Side-chain swaps in a minibinder against FCF1

The target is the rRNA-processing protein FCF1 homolog from bony vertebrates (Euteleostomi). Its site is a stretch of helices and loops where exposed aromatic and aliphatic side chains lie among acidic and basic ones. The binder is a 63-residue miniprotein that meets it with two helices. All structures and binding effects described here are computed, and none has been measured.

Target sequence: MSLLPVQHTAGSPYHILVDTNFINFSIKAKLDIVQSMMDCLYAKCIPCITDCVMAEIEKLGMKFRVALRIAKDPRFERLPCTHKGTYADDCLVQRVIQHKCYIVATVDRDLKRRIRKIPGVPIMYISNHRYNIERMPDDYGAPRF

Starting binder: GNREAERLYDEAIEEASDERSREKQRARRRRKEMSDRQWDRFKSDLFDRFDRALERVFRRFQQ

Predicted starting complex, target first:
């Protein structure tokens, strides 16, 4: 028997941490973030954005104003964080270590690799022009293929 | 269908992501050598290069 992952908090709505590049990729791929999350998980989903990720988007300037507008959508939950002067993905890693209630959505392979080292954290990613999920306990997600 | 095209598309996206990841890791090792302004500029430049790489992939596979 393999080691079981850390038990995730059950039930809808799912709280899903997003990074800056996940938002931008979704925009470029013309994927509505909340709808695509719900299509993936068959449940209500709340995208969550930390202060570090928001600050990162704000610093990108006018060229990426659509990403900023989407990050300010009222369906997103803003999460305060205490980390200052760090790379935003370090902030995300620290949060999932401290709180085992999040799914992480990322297109960053380095971040994905880092999250895989943390037991029991599902990872949402973009493949085949849609959102997909890995490491979801069987009672929370669709069958894996 | 277009299973082969979808695989090539995903592989191109993964290549762009891997290149970004390598640059990010290299820069992490040099973070102490950068001012906060230089670090912010690097992050913005890396984001912009990844954005352009994604655009090239989307144009390549949407003909």
């Amino acid at each position: 028997m393999s080691l079981l992952p850390v038990q995730h908090t059950a039930g809808s709505p799912y709280h899903i941490l997003v990074d800056t590049n996940f938002i931008n990729f979704s925009i470029k791929a013309k994927l509505d973030i909340v709808q695509s999350m719900m299509d993936c998980l068959y449940a209500k989903c709340i995208p969550c954005i930390t202060d570090c990720v928001m600050a990162e988007i704000e610093k990108l300037g006018m060229k990426f104003r659509v990403a900023l507008r989407i990050a300010k959508d009222p369906r997103f939950e803003r999460l305060p964080c205490t980390h200052k002067g760090t790379y935003a993905d370090d902030c995300l890693v620290q949060r999932v270590i401290q709180h085992k209630c999040y799914i992480v959505a990322t297109v960053d392979r380095d971040l994905k690799r880092r999250i895989r080292k943390i037991p029991g954290v599902p990872i949402m990613y973009i493949s085949n022009h849609r959102y997909n999920i890995e490491r979801m306990p069987d009672d929370y997600g669709a069958p894996r293929f | 269908g277009n299973r082969e095209a979808e695989r090539l598309y995903d592989e191109a996206i993964e290549e762009a992501s891997d290149e970004r990841s390598r640059e990010k890791q290299r820069a992490r090792r040099r973070r102490k050598e950068m001012s906060d302004r230089q670090w912010d500029r690097f992050k913005s430049d890396l984001f912009d290069r990844f954005d352009r790489a994604l655009e090239r992939v989307f144009r390549r596979f949407q003909q």

1. S17M + D18E + R28K + L54N is strongly disfavored by the calculation relative to the start. In the starting binder, Ser17 and Asp18 engage target Arg109, Arg28 pairs with target Asp89 and Asp90, and Leu54 rests on target Phe25 and Lys28. The variant cannot be placed reliably, so its contacts are unknown. A polar asparagine may suit Phe25 poorly, but no single swap can be blamed. The start remains the running best.

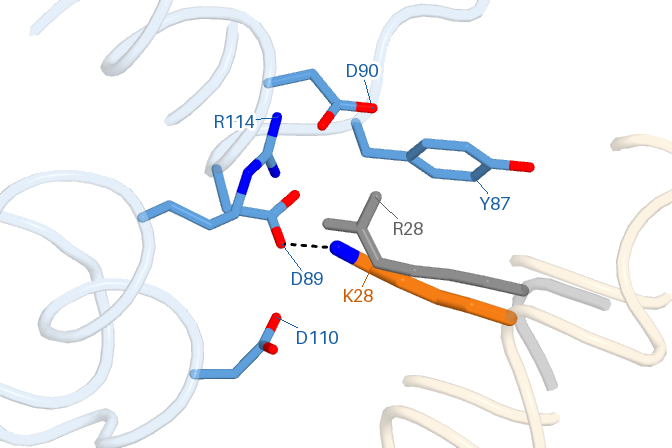
R28K near target Tyr87, Asp89, Asp90, Asp110 and Arg114, with the old side chain in gray, the new one in orange and target residues in blue. Only one of the repeated predictions is pictured each time, with dashes for its possible hydrogen bonds; the text follows the consensus of the predictions, so the two can differ.

2. S21D + W39F + D48V + E55D is computed to be favorable. On helix 1, binder Asp21 keeps serine's hydrogen bond to the backbone of target Asp110 and adds packing against Arg109 and Asp110, although it nears the like charge of Asp108. On helix 2, Phe39 extends the old contact with target Tyr87 to Gly85 and Thr86. Binder Val48 trades a salt bridge with target Lys63 for nonpolar contact with Phe64, while binder Asp55 still pairs with target Lys28. The credit cannot be divided, and all four swaps enter the running best.

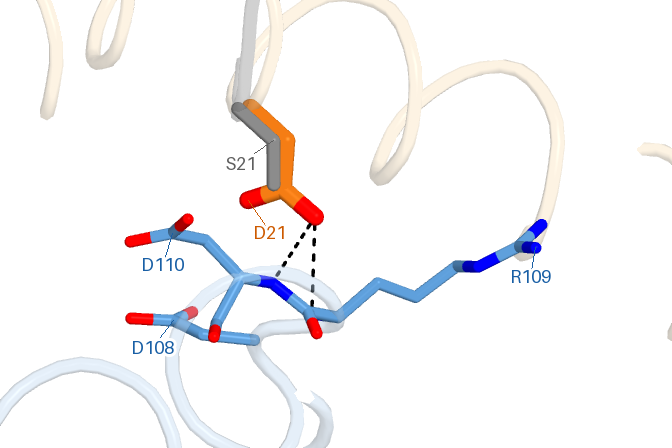
S21D beside target Asp108, Arg109 and Asp110.

3. E14D comes out about neutral. On helix 1, either acid lies against target Arg109 and forms a salt bridge with it, which suggests that the shorter side chain has enough reach. The swap is not kept.

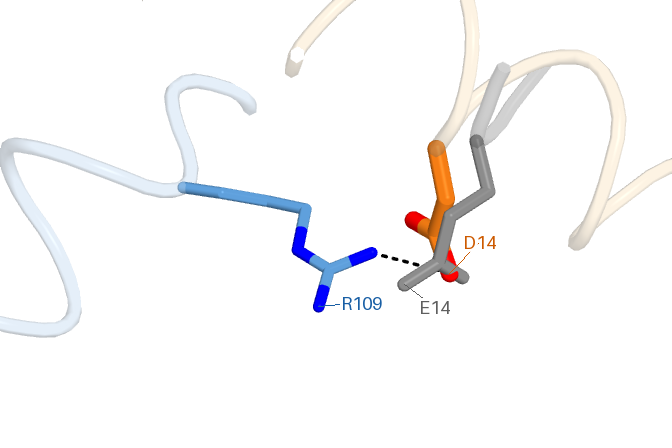
E14D with target Arg109.

4. The calculation strongly disfavors Y9F + D51F + L54D + F58K. In the running best, binder Tyr9 leans on target His129, and binder Asp51 bonds to target Asn24 and Lys28. Binder Leu54 and Phe58 cover target Phe25 and Lys28. No dependable pose emerges for the variant. Putting charges on that nonpolar face of helix 2 is a plausible cause, though this step does not isolate it.

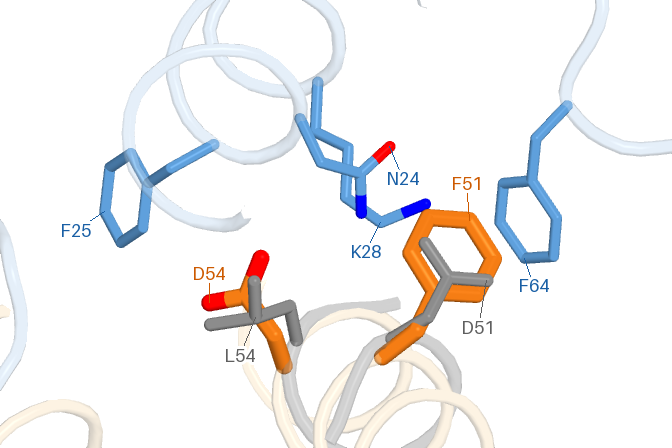
D51F + L54D, laid onto the earlier design's pose, with target Asn24, Phe25, Lys28 and Phe64.

5. D40E is strongly favored by the calculation. This helix 2 acid keeps its salt bridge with target Lys59 but stops packing against it. Over on helix 1, binder Asp21 gains a salt bridge with target Arg113 and binder Lys24 gains one with target Asp110, while some packing on target Tyr87 and Arg109 is lost. The extra methylene may let the binder settle differently while still reaching Lys59. Glu40 is carried forward in the running best.

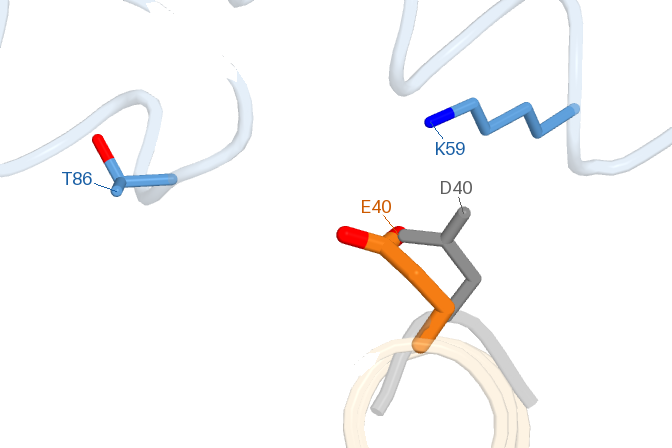
D40E near target Lys59 and Thr86.

6. F47H is computed to be highly unfavorable. Binder Phe47, in the middle of helix 2, nestles among target Thr20, Asn21, Asn24, Leu60 and Phe64. Histidine retains Thr20 and Leu60 and hydrogen-bonds to target Asn21 and Glu56, but leaves Asn24 and Phe64. The new polar bonds apparently cannot replace the fit of a larger, nonpolar ring.

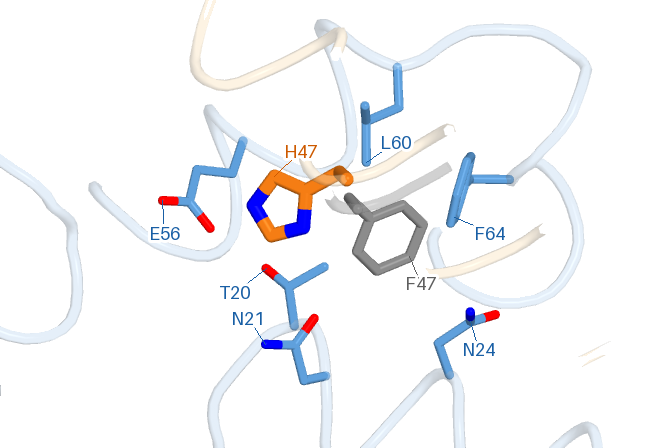
F47H among target Thr20, Asn21, Asn24, Glu56, Leu60 and Phe64.

7. I13R is disfavored by a wide margin. Both side chains reach from helix 1 to target Phe25, so that contact alone does not explain the result. A compact hydrocarbon probably covers the ring better than a flexible, charged chain. Binder Lys24 also loses its salt bridge with target Asp108.

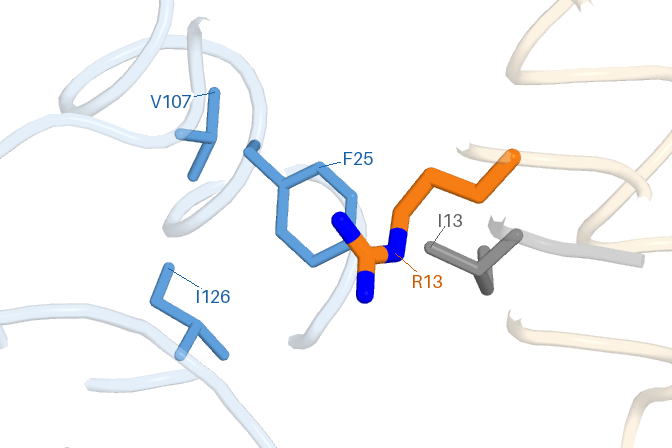
I13R with target Phe25, Val107 and Ile126.

8. For Q25R, the computed effect is very unfavorable. Binder Gln25 on helix 1 hydrogen-bonds to target Asp110. Arginine might be expected to pair with that acid, but instead sits near the positive charge of target Arg113. Binder Lys24 and Arg28 lose their salt bridges to Asp110 as well, suggesting that the added charge upsets the local network.

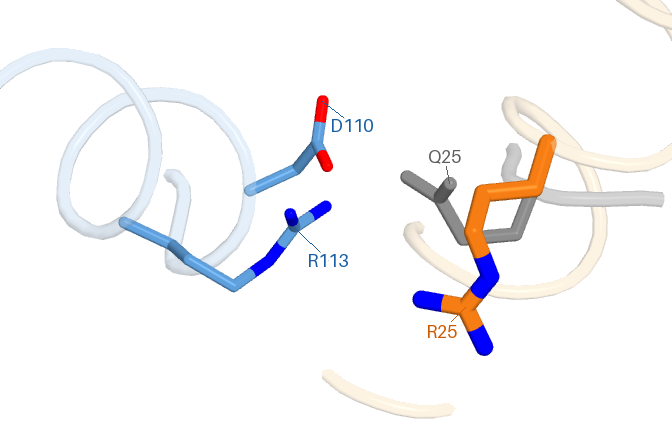
Q25R near target Asp110 and Arg113.

9. E6L is heavily disfavored by the calculation. Near the start of helix 1, binder Glu6 hydrogen-bonds to target His129, whereas leucine only grazes Asn128 and His129. Losing that bond with little packing in return is a likely cost, even though binder Asp10 picks up hydrogen bonds to target Ser127 and the Asn128 backbone.

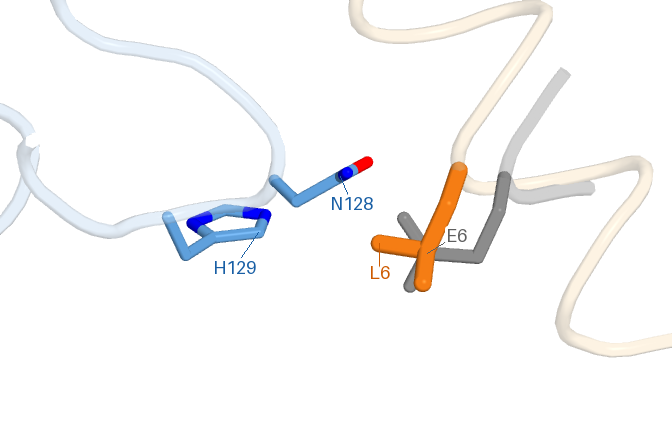
E6L beside target Asn128 and His129.

10. The calculation finds F47N highly unfavorable. Of the target residues surrounding binder Phe47, only Leu60 stays in contact with asparagine. The small amide presumably leaves much of the pocket empty. The hydrogen bond from binder Gln25 to target Asp110 also disappears.

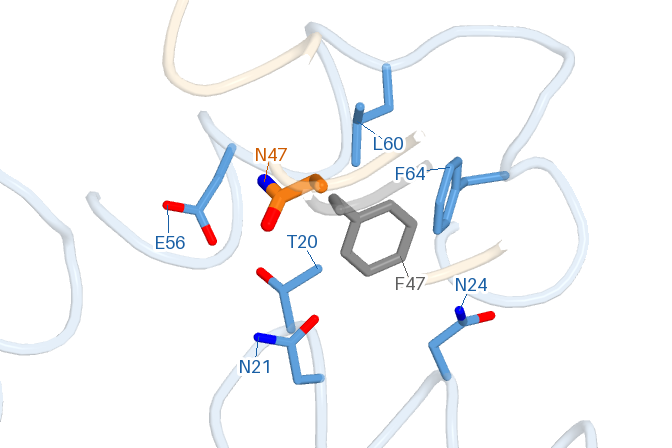
F47N with target Thr20, Asn21, Asn24, Glu56, Leu60 and Phe64.

11. F47L is strongly disfavored too. Leucine contacts target Thr20, Glu56 and Leu60 but misses Asn21, Asn24 and Phe64. Nonpolar character alone therefore seems insufficient. Taken with histidine and asparagine, this points to the size and flat shape of the phenyl ring, the only side chain tried here that reaches target Phe64.

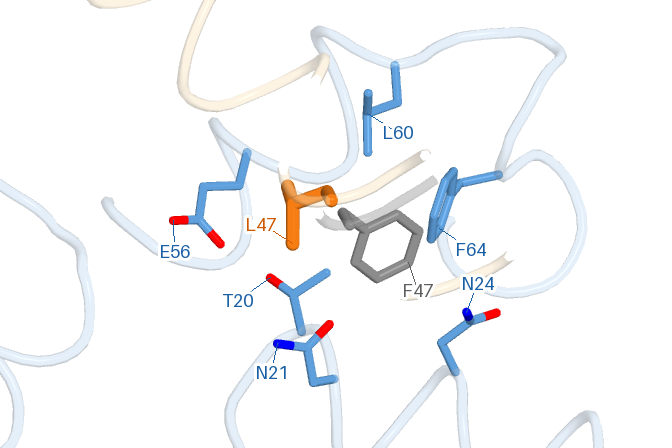
F47L amid target Thr20, Asn21, Asn24, Glu56, Leu60 and Phe64.

12. S44L makes essentially no computed difference. Binder Ser44 on helix 2 just brushes target Leu60, and leucine settles against it. The added nonpolar contact brings no evident benefit, for reasons the contacts do not reveal. The running best keeps serine.

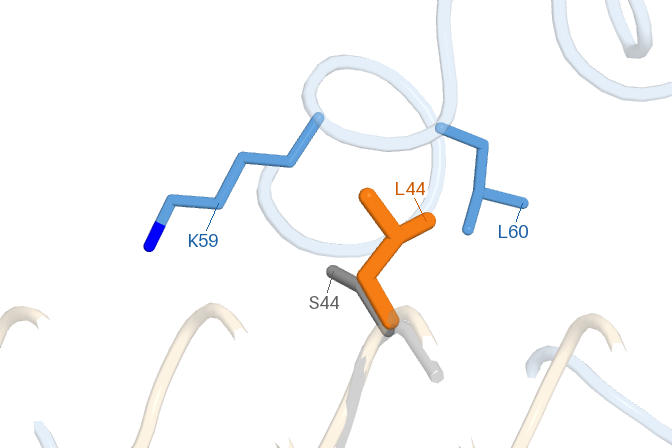
S44L near target Lys59 and Leu60.

13. F58V is computed to be very unfavorable. Toward the end of helix 2, binder Phe58 lies across target Phe25, Lys28 and Ala29. Valine makes only glancing contact with Phe25 and Lys28. It is nonpolar, but seems too short to cover this patch.

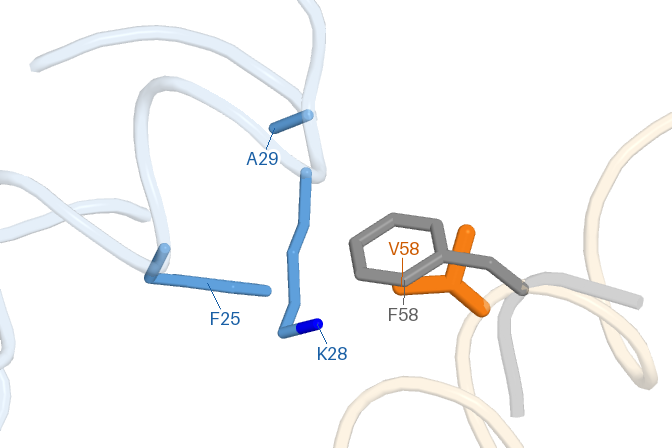
F58V with target Phe25, Lys28 and Ala29.

14. S17A + R20F + R22A + R26A is neither favored nor disfavored to any clear degree. Binder Ala17 sits more closely on target Arg109 than serine does. Binder Phe20 gives up arginine's salt bridge with target Asp108 and only skims that residue and Asn21. Positions 22 and 26, also on helix 1, have no lasting target contact before or after. These positions may be tolerant, or gains and losses may cancel. None of the swaps is kept.

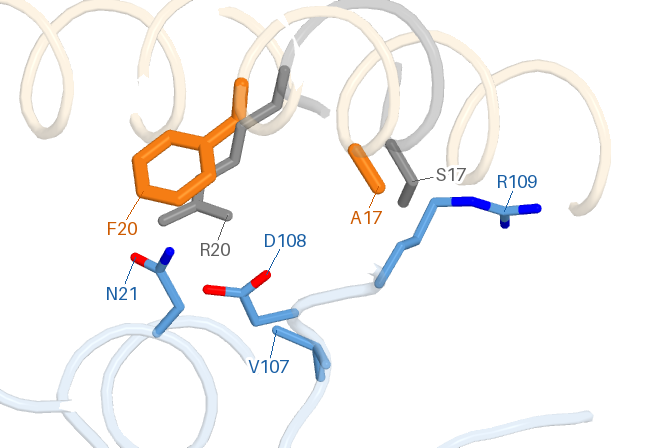
S17A + R20F near target Asn21, Val107, Asp108 and Arg109.

15. The calculation sharply disfavors R28V. In the running best, binder Arg28 forms a salt bridge with target Asp110 despite the nearby positive charge of target Arg114. Valine makes no consistent contact with the target. The lost ion pair is the likely cost, and a beta-branched residue may also suit helix 1 less well.

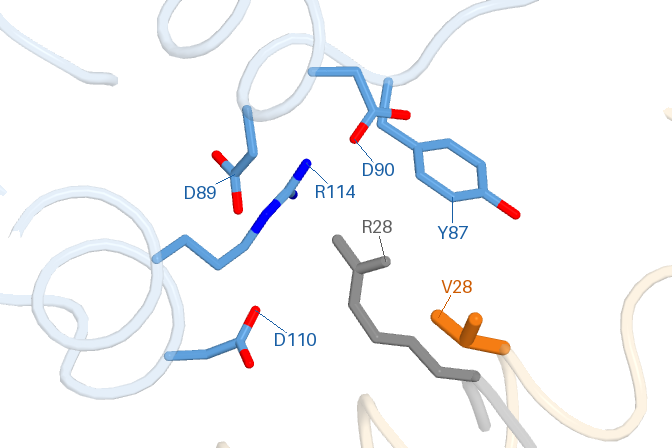
R28V with target Tyr87, Asp89, Asp90, Asp110 and Arg114.

16. D10E is favored by the calculation. Binder Asp10 on helix 1 scarcely reaches target Asn128, while glutamate hydrogen-bonds to its backbone. The charge is unchanged and no other contact shifts, so extra reach is the simplest explanation. Glu10 joins the running best.

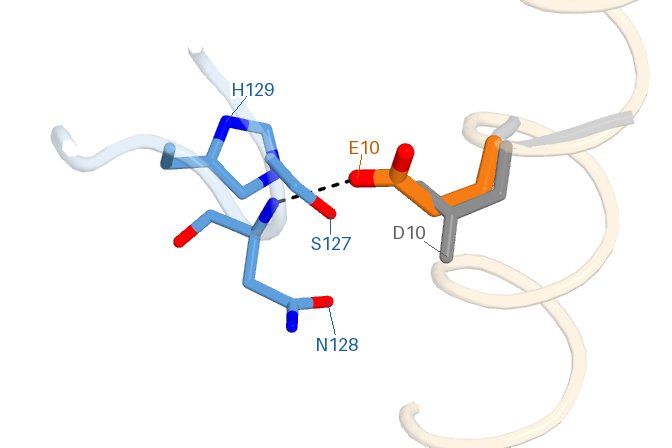
D10E beside target Ser127, Asn128 and His129.

17. K24R + E40F + D55Y + F58I is computed to be strongly unfavorable. Before the swaps, binder Lys24 bridges target Asp89, Asp108 and Asp110. Binder Glu40 and Asp55 pair with target Lys59 and Lys28, respectively, and binder Phe58 covers the patch around target Phe25. The variant's placement is too uncertain to read contacts from. Removing the acids and the ring at position 58 could each contribute, and the effect of arginine cannot be separated out.

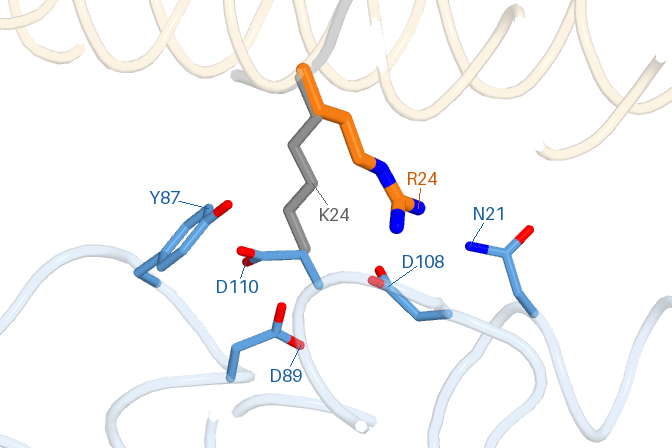
K24R, laid onto the earlier design's pose, with target Asn21, Tyr87, Asp89, Asp108 and Asp110.

18. I13S + S17R + Q25N + F58Y is heavily disfavored by the calculation. In the running best, binder Ile13 and Phe58 both contact target Phe25, Ser17 lies close to target Arg109, and Gln25 bonds to target Asp110. The variant yields no trustworthy pose. Reduced nonpolar cover on Phe25, repulsion from Arg109 and a shorter reach to Asp110 are all possible causes.

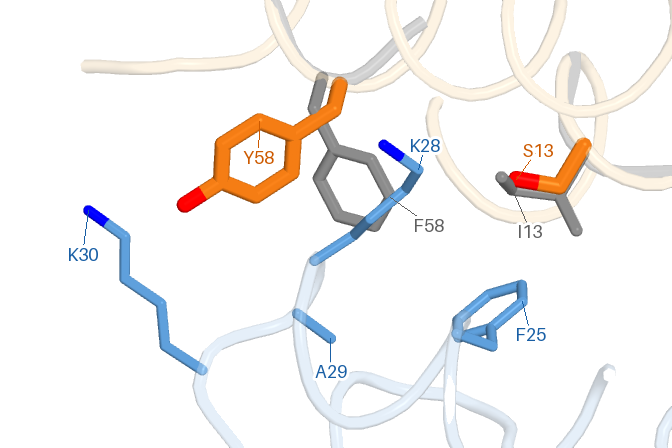
I13S + F58Y, laid onto the earlier design's pose, with target Phe25, Lys28, Ala29 and Lys30.

The overall best is the design from step 16, carrying D10E + S21D + W39F + D40E + D48V + E55D. The calculation strongly favors it over the start and predicts its interface with confidence.

Final binder: GNREAERLYEEAIEEASDERDREKQRARRRRKEMSDRQFERFKSDLFVRFDRALDRVFRRFQQ

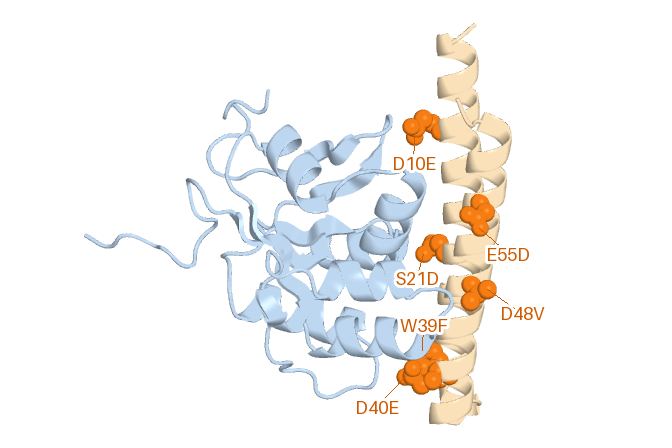
The whole final complex, with the target in pale blue, the binder in pale orange and side chains that differ from the start as orange spheres.

Against this target, the predictions favor aromatic anchors on binder helix 2: Phe47 in the pocket running from target Thr20 to Phe64, and Phe58 across target Phe25, Lys28 and Ala29. Binder Ile13 and Leu54 complete the nonpolar cover on Phe25, although Leu54 is never swapped alone.

Around these anchors, they favor polar side chains of suitable charge and length. Binder Glu6, Glu10 and Glu40 reach target His129, the Asn128 backbone and Lys59, respectively, with glutamate preferred over aspartate at 10 and 40. Binder Gln25 and Arg28 serve target Asp110. The modelled interface also pairs binder Lys24 with the target's cluster of aspartates, and binder Asp51 and Asp55 with target Lys28, though no step isolates their value. Binder position 14 accepts either acid, and 44 accepts serine or leucine.

The predictions argue against shrinking either phenylalanine anchor, putting charge against target Phe25, adding a positive side chain beside target Arg113, or replacing binder Glu6 or Arg28 with a hydrocarbon that falls short of the target.